# Nanobody substitutions against a lipoate–protein ligase

Target, lipoate–protein ligase from Candidatus Thorarchaeota: MELLKVRFMRESSYKIPDGKLVKVKLQVSVGQIENIKILGDFFLHPEEAIQNIEEALIGAPEDENIIETRISNTLAEMEASFIGATARDIAKTIMIAWEANDL

Starting nanobody: QWQLVESGGGLVQAGGSLRLSCTASGFTFSLYVMGWYRQTAGNEREWVAFIDGDGDTIYADSVKGRFTISRDNAKNTVYLQMNSLKPEDTAVYYCAAARFDPEDPPGRFQYWGQGTPVTVSS

Predicted starting complex, target first:
């Protein structure tokens, strides 16, 4: 088993109006999400759902609506809820990271 | 050194009301998500209600419409108003706090109180 030290080539931060900070670290390849980390000072319950969300996003294209839908479906499957952020906020943060130059 | 101290538990008849309080010290209260959990003997703790520093809330389905979580950041205190109590609400109620760092995944509850027992008799 190889434990990858994932080199995230794109990052973004998005301050939700009257909300929390969302941060995304993103690696894309061939128009698809290869690796992703979702961070921030918002709340997610149960907290382990973040791993399921990140996994559900692998392979997603550069499409905000598709990304939001994958997040929402995973929330429903895990019976999970955010406080201080929404699935759309996370999708928007991902789109910002996708459009960012290399760091 | 952090501290969470619950109070307000006790014996109450079904249909009655009880207000739990939890006073915090040793951390910046307004930046934490505060929550209530409950536990019966032999079972895992189950969540009841959460409130973030801005006052946004979520509730477990079993308590929606009957319980209200609130906070007073000036007093470092979170409350659980429990109305229309049922025997199945009998449990030890725990206050909890979750710390977040923007460089980390969404946080988990790290600080826990000692618990305050609530008994609802029929």
């Amino acid at each position: 088993m190889e434990l990858l030290k994932v080199r995230f080539m794109r990052e973004s931060s998005y301050k939700i109006p009257d909300g929390k900070l969302v941060k995304v670290k993103l690696q894309v390849s061939v128009g698809q999400i290869e690796n992703i980390k979702i961070l921030g000072d918002f709340f997610l319950h149960p907290e382990e759902a973040i791993q399921n969300i990140e996994e559900a996003l692998i392979g997603a294209p550069e499409d905000e609506n598709i990304i939001e839908t994958r997040i929402s479906n995973t929330l429903a499957e895990m019976e999970a809820s955010f406080i201080g952020a929404t699935a759309r906020d996370i999708a928007k943060t991902i789109m910002i990271a996708w459009e960012a130059n290399d760091l | 050194q952090w501290q969470l101290v619950e109070s307000g538990g006790g014996l109450v008849q079904a249909g009655g009301s009880l207000r739990l309080s939890c006073t915090a010290s040793g951390f910046t209260f307004s930046l934490y998500v505060m929550g209530w959990y409950r536990q019966t003997a032999g079972n895992e703790r189950e969540w009841v209600a959460f409130i973030d520093g801005d006052g946004d809330t979520i509730y477990a389905d079993s308590v929606k419409g009957r319980f209200t979580i609130s906070r007073d950041n000036a007093k470092n205190t979170v409350y659980l108003q429990m109305n229309s109590l049922k025997p199945e609400d009998t449990a030890v109620y725990y206050c909890a706090a979750a710390r977040f760092d923007p460089e980390d995944p969404p946080g988990r509850f790290q600080y826990w109180g000692q618990g305050t027992p609530v008994t609802v008799s029929s």

The site centers on target residues Ile38 to His45, with Lys20, Lys23, Ile83 and the helical Glu47 and Ile50 around them. Numbering runs sequentially along each chain rather than by an antibody scheme. All structures here are computed, so every effect on binding is a prediction rather than a measurement. Each step modifies the running best, initially the starting nanobody.

## CDR3 along the central stretch

Step 1 combines A98D and P102M, and the variant should bind less tightly than the running best. Binder Ala98 grazes target Phe43, while binder Pro102 rests on target Leu21 and Asp41 and shares a backbone hydrogen bond with Gly40. The variant has no reliable pose; either a charge beside the aromatic ring or a more flexible loop could be responsible.

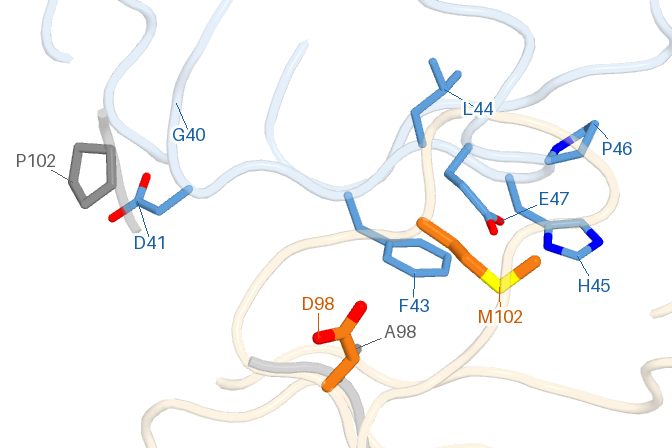
A98D and P102M laid onto the earlier pose near target Gly40, Asp41 and Phe43, with old side chains gray, new ones orange and target residues blue. Only one of the repeated predictions is pictured each time, with dashes for its possible hydrogen bonds; the text goes by what most predictions agree on, which may be fewer bonds.

Step 2 makes D104P and R108I, and the predicted grip is looser than before. Binder Asp104 forms a backbone hydrogen bond with target Gly40, and binder Arg108 a salt bridge with target Glu47. Proline lacks a backbone NH and isoleucine lacks a charge, so both links may suffer, though the variant cannot be placed confidently.

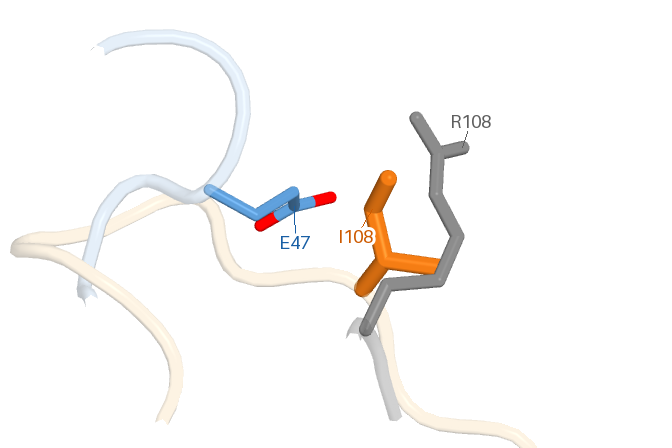
R108I laid onto the earlier pose beside target Glu47.

For step 3, E103D with D104Q, the prediction is that binding is up. The binder's shorter Asp103 gives up packing against target Lys23 but keeps their salt bridge, and Gln104 retains the backbone bond to target Gly40. Binder Arg108 adds a salt bridge to target Glu48. Credit cannot be divided, and both substitutions carry forward.

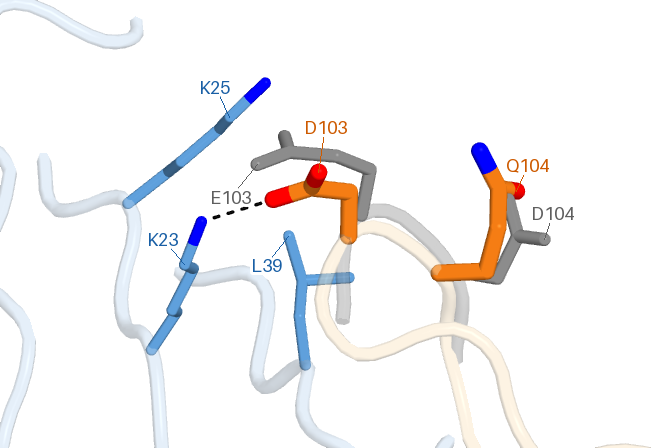
E103D and D104Q near target Lys23, Lys25 and Leu39.

Step 4, D56T with P106Q, should bind far less tightly than the running best. Binder Asp56 has no consistent partner, whereas Pro106 nestles among target Phe42, Leu44 and Ile50. No dependable pose emerges. A polar amide plausibly suits that hydrophobic patch poorly, although D56T may contribute.

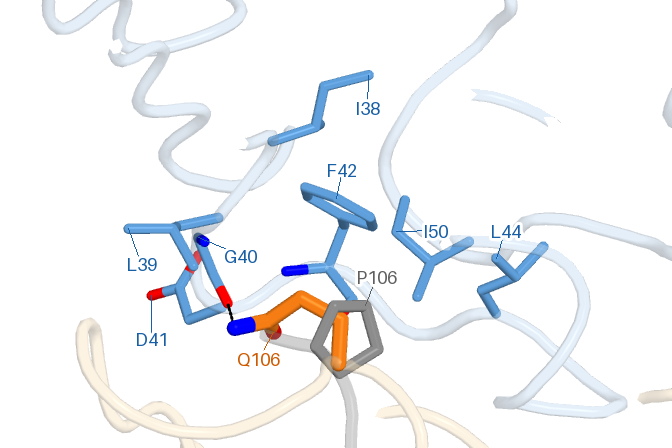
P106Q among target Phe42, Leu44 and Ile50.

Step 5 brings F100L and R108Q, and the modeled grip is much tighter than before. Binder Leu100 covers target Asp41, Phe42 and Phe43, as phenylalanine does. Binder Gln108 still lies against target Glu47 but loses both salt bridges, while binder Asp54 pairs with target Lys20 again, as in the starting design. Leucine may simply fit more comfortably. This variant becomes the running best.

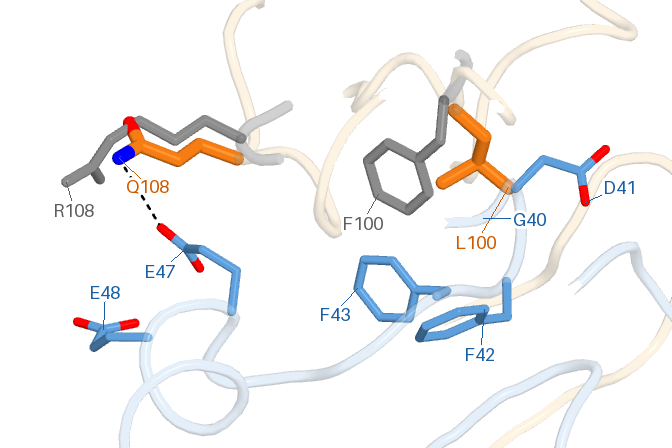
F100L and R108Q with target Asp41, Phe42, Phe43, Glu47 and Glu48.

## CDR2 facing target Lys20 and Ile83

For step 6, F50I with D52I, predicted binding is down. Binder position 50 still meets target Phe43 and His45, and position 52 still meets target Ile83. However, target Lys20 loses its salt bridges to binder Asp52 and Asp54. The cost could lie in those charge pairs or in the missing aromatic ring.

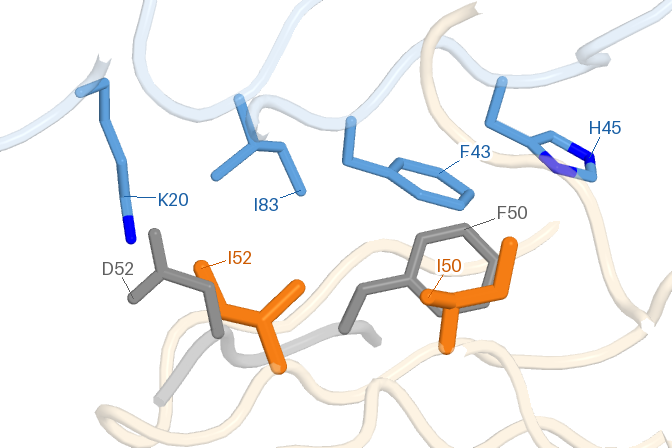
F50I and D52I near target Lys20, Phe43, His45 and Ile83.

Step 7, I51M alone, should bind far more weakly than the running best. Neither side chain touches the target consistently, yet binder Asp52 leaves target Ile83 and binder Asp54 loses target Lys20. Although other contacts form, this suggests that the branched isoleucine helps hold CDR2 in shape.

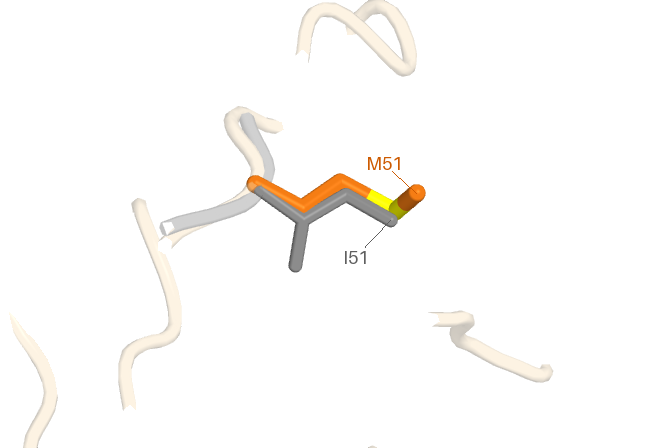
I51M, with the old binder laid onto the new pose.

Step 8 pairs I58L with L100F, and the expected grip is much looser. Binder Leu58 only brushes target Ile83, where isoleucine packs against it. Binder Phe100 keeps target Asp41 and Phe43 but misses Phe42, and binder Phe50 loses target His45. Both substitutions remain hydrophobic, so shape probably matters at one or both positions.

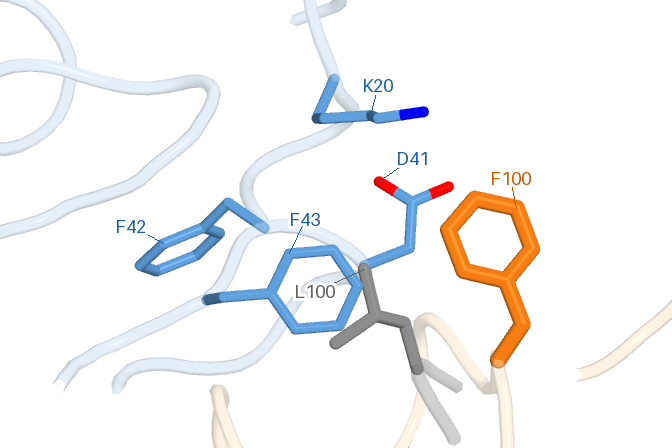
L100F near target Asp41, Phe42 and Phe43.

## CDR3 and CDR2 across the site

For step 9, Q108R, computed binding is up, giving a new running best. Both side chains lie against target Glu47. No salt bridge appears, though a positive charge plausibly suits this acidic neighborhood. The design now differs from that of step 3 only by F100L, so the gain between those two belongs to leucine.

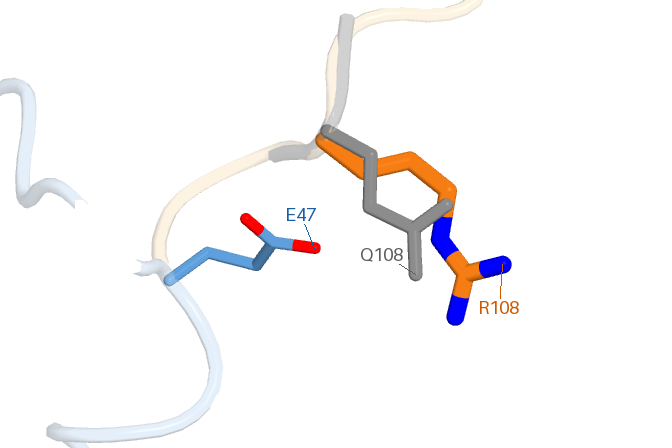
Q108R beside target Glu47.

Step 10, D56I with Q104V, should bind much less tightly than the running best. Binder Ile56 makes fuller contact with target Ile83, and binder Val104 keeps its backbone bond to target Gly40, but binder Pro102 loses its own. Branched valine may distort the loop, or removing the CDR2 acid may be costly.

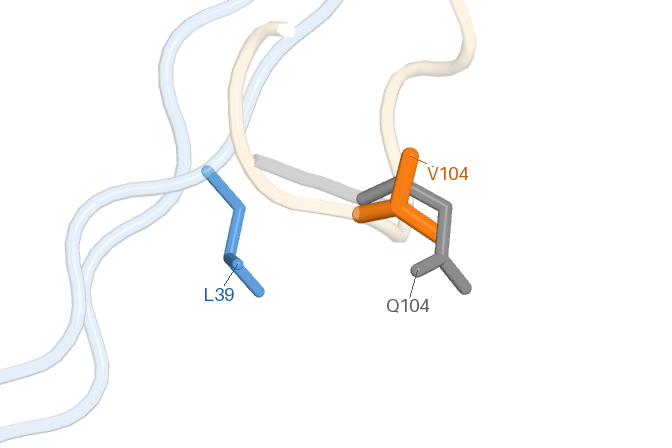
Q104V beside target Leu39.

Step 11 introduces I58V and R108V, and the predicted grip is far looser than before. Binder Val58 touches target Ser81 as well as Ile83, Val108 stays against target Glu47, and binder Tyr37 reaches target His45. These contacts do not explain the drop, though losing the positive charge may contribute.

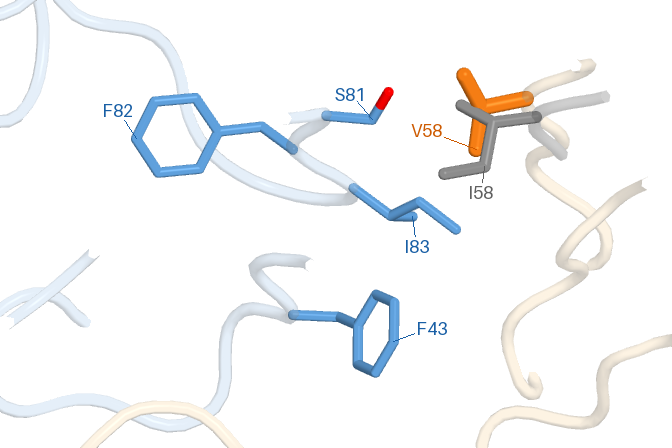
I58V near target Phe43, Ser81, Phe82 and Ile83.

For step 12, P102Q with Q104F, modeled binding is down. Binder Gln102 touches target Leu21 and Asp41 but lacks proline's backbone bond to Gly40, while binder Phe104 preserves its own. Proline's ring may set the backbone up for this pairing, although neither substitution is tested alone.

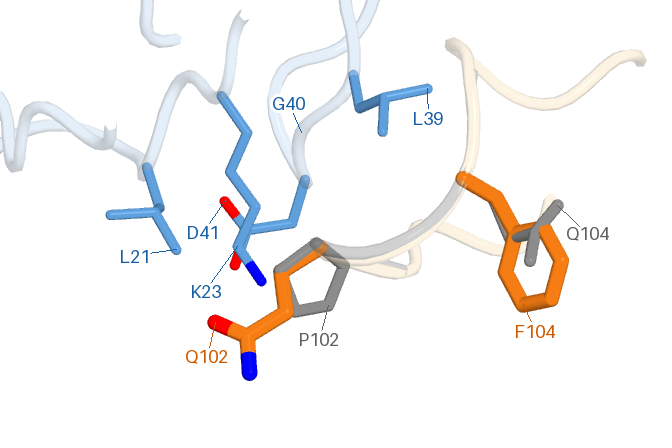
P102Q and Q104F near target Leu21, Leu39, Gly40 and Asp41.

Step 13, D52Y with P106M, should hold the target far less firmly than the running best. Binder Tyr52 trades target Ile83 for Lys20 and a hydrogen bond to the Asp41 backbone. Binder Met106 adds target Phe43 and Glu47 to proline's contacts. The pose shifts, breaking the links from binder Trp47, Asp54 and Pro102 to target His45, Lys20 and Gly40, respectively. Extra bulk probably unseats the nanobody.

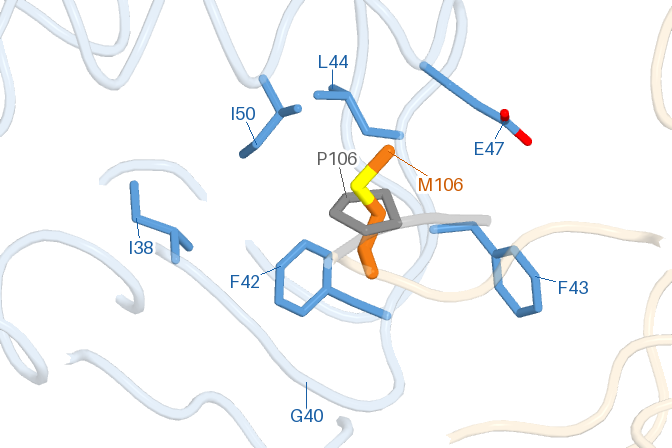
P106M among target Phe42, Phe43, Leu44, Glu47 and Ile50.

Step 14 makes Q104R, and the computed grip is looser than before. The backbone bond to target Gly40 persists, so the contacts offer no explanation. The side chain evidently matters even where the bond comes from the backbone.

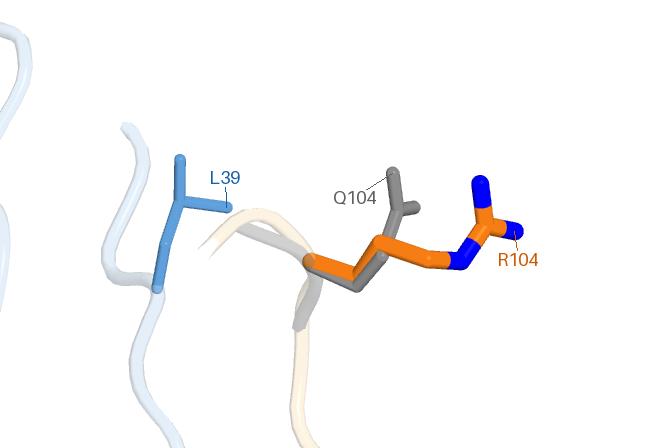
Q104R beside target Leu39.

## Around target Leu39 and Phe43

For step 15, D101K with P105W, predicted binding is sharply down. Binder Asp101 skims target Gly40 and Asp41, and binder Pro105 sits on target Leu39. The variant has no trustworthy pose; the charge reversal, the large indole or the loss of proline could each upset CDR3.

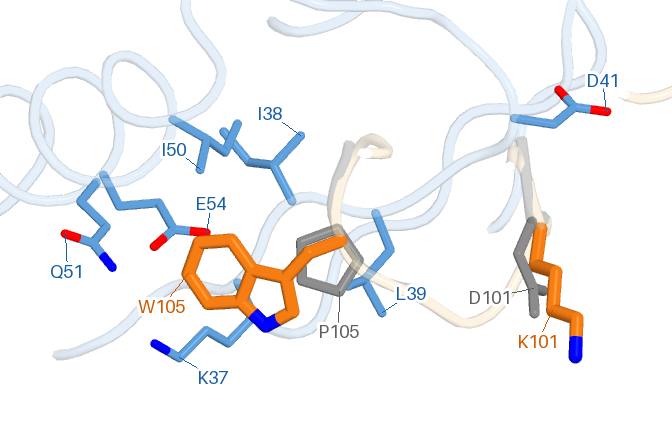
D101K and P105W near target Lys37, Leu39, Asp41 and Ile50.

Step 16, V33K, should bind far less tightly than the running best. Lysine in CDR1 still contacts target Phe43, but brings a positive charge close to target Lys20. Binder Trp47 and Phe50 both leave target His45 for Ile83. Repulsion and disturbed aromatic packing are likely causes.

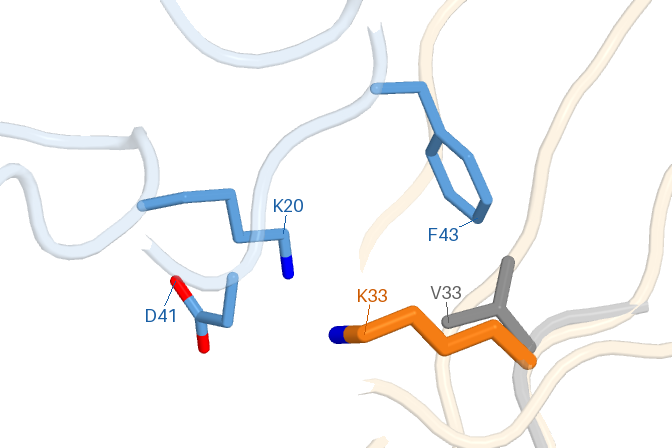
V33K near target Lys20, Asp41 and Phe43, with the old binder laid onto the new pose.

## The whole interface

The best design comes from step 9. It carries F100L, E103D and D104Q, has a confidently modeled interface, and is predicted to bind far more tightly than the start.

Its sequence: QWQLVESGGGLVQAGGSLRLSCTASGFTFSLYVMGWYRQTAGNEREWVAFIDGDGDTIYADSVKGRFTISRDNAKNTVYLQMNSLKPEDTAVYYCAAARLDPDQPPGRFQYWGQGTPVTVSS

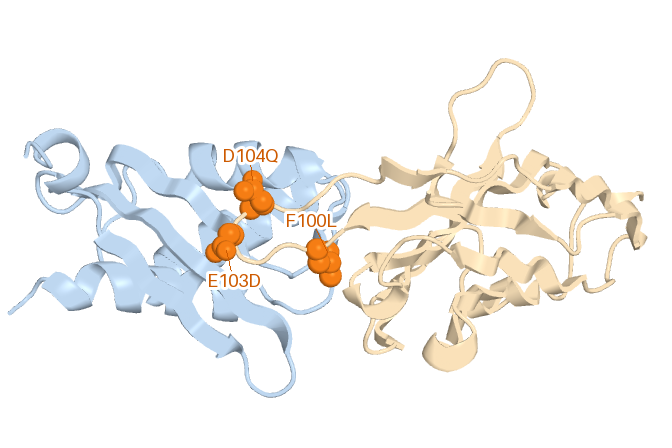
The final complex, with the target pale blue, the binder pale orange and side chains that differ from the start as orange spheres.

The predictions favor hydrophobic cover for target Phe43 from binder Val33, Phe50, Leu100 and Phe109, with leucine preferred over phenylalanine at 100. Binder Trp47 and Phe50 meet target His45, Ile58 meets target Ile83, and Ile51 seems to support CDR2 from behind. In CDR3, the favored arrangement bonds the backbones of Pro102 and Gln104 to target Gly40, rests Pro105 on target Leu39, and seats Pro106 against target Phe42, Leu44 and Ile50.

Around this core, the models favor complementary charges: binder Asp54 by target Lys20, Asp103 by target Lys23, and Arg108 by target Glu47. They argue against lysine at binder position 33, methionine at 51 and arginine at 104. Replacing the CDR3 prolines, Asp52, Asp56 or Ile58 also looks unfavorable, though that evidence comes only from paired substitutions.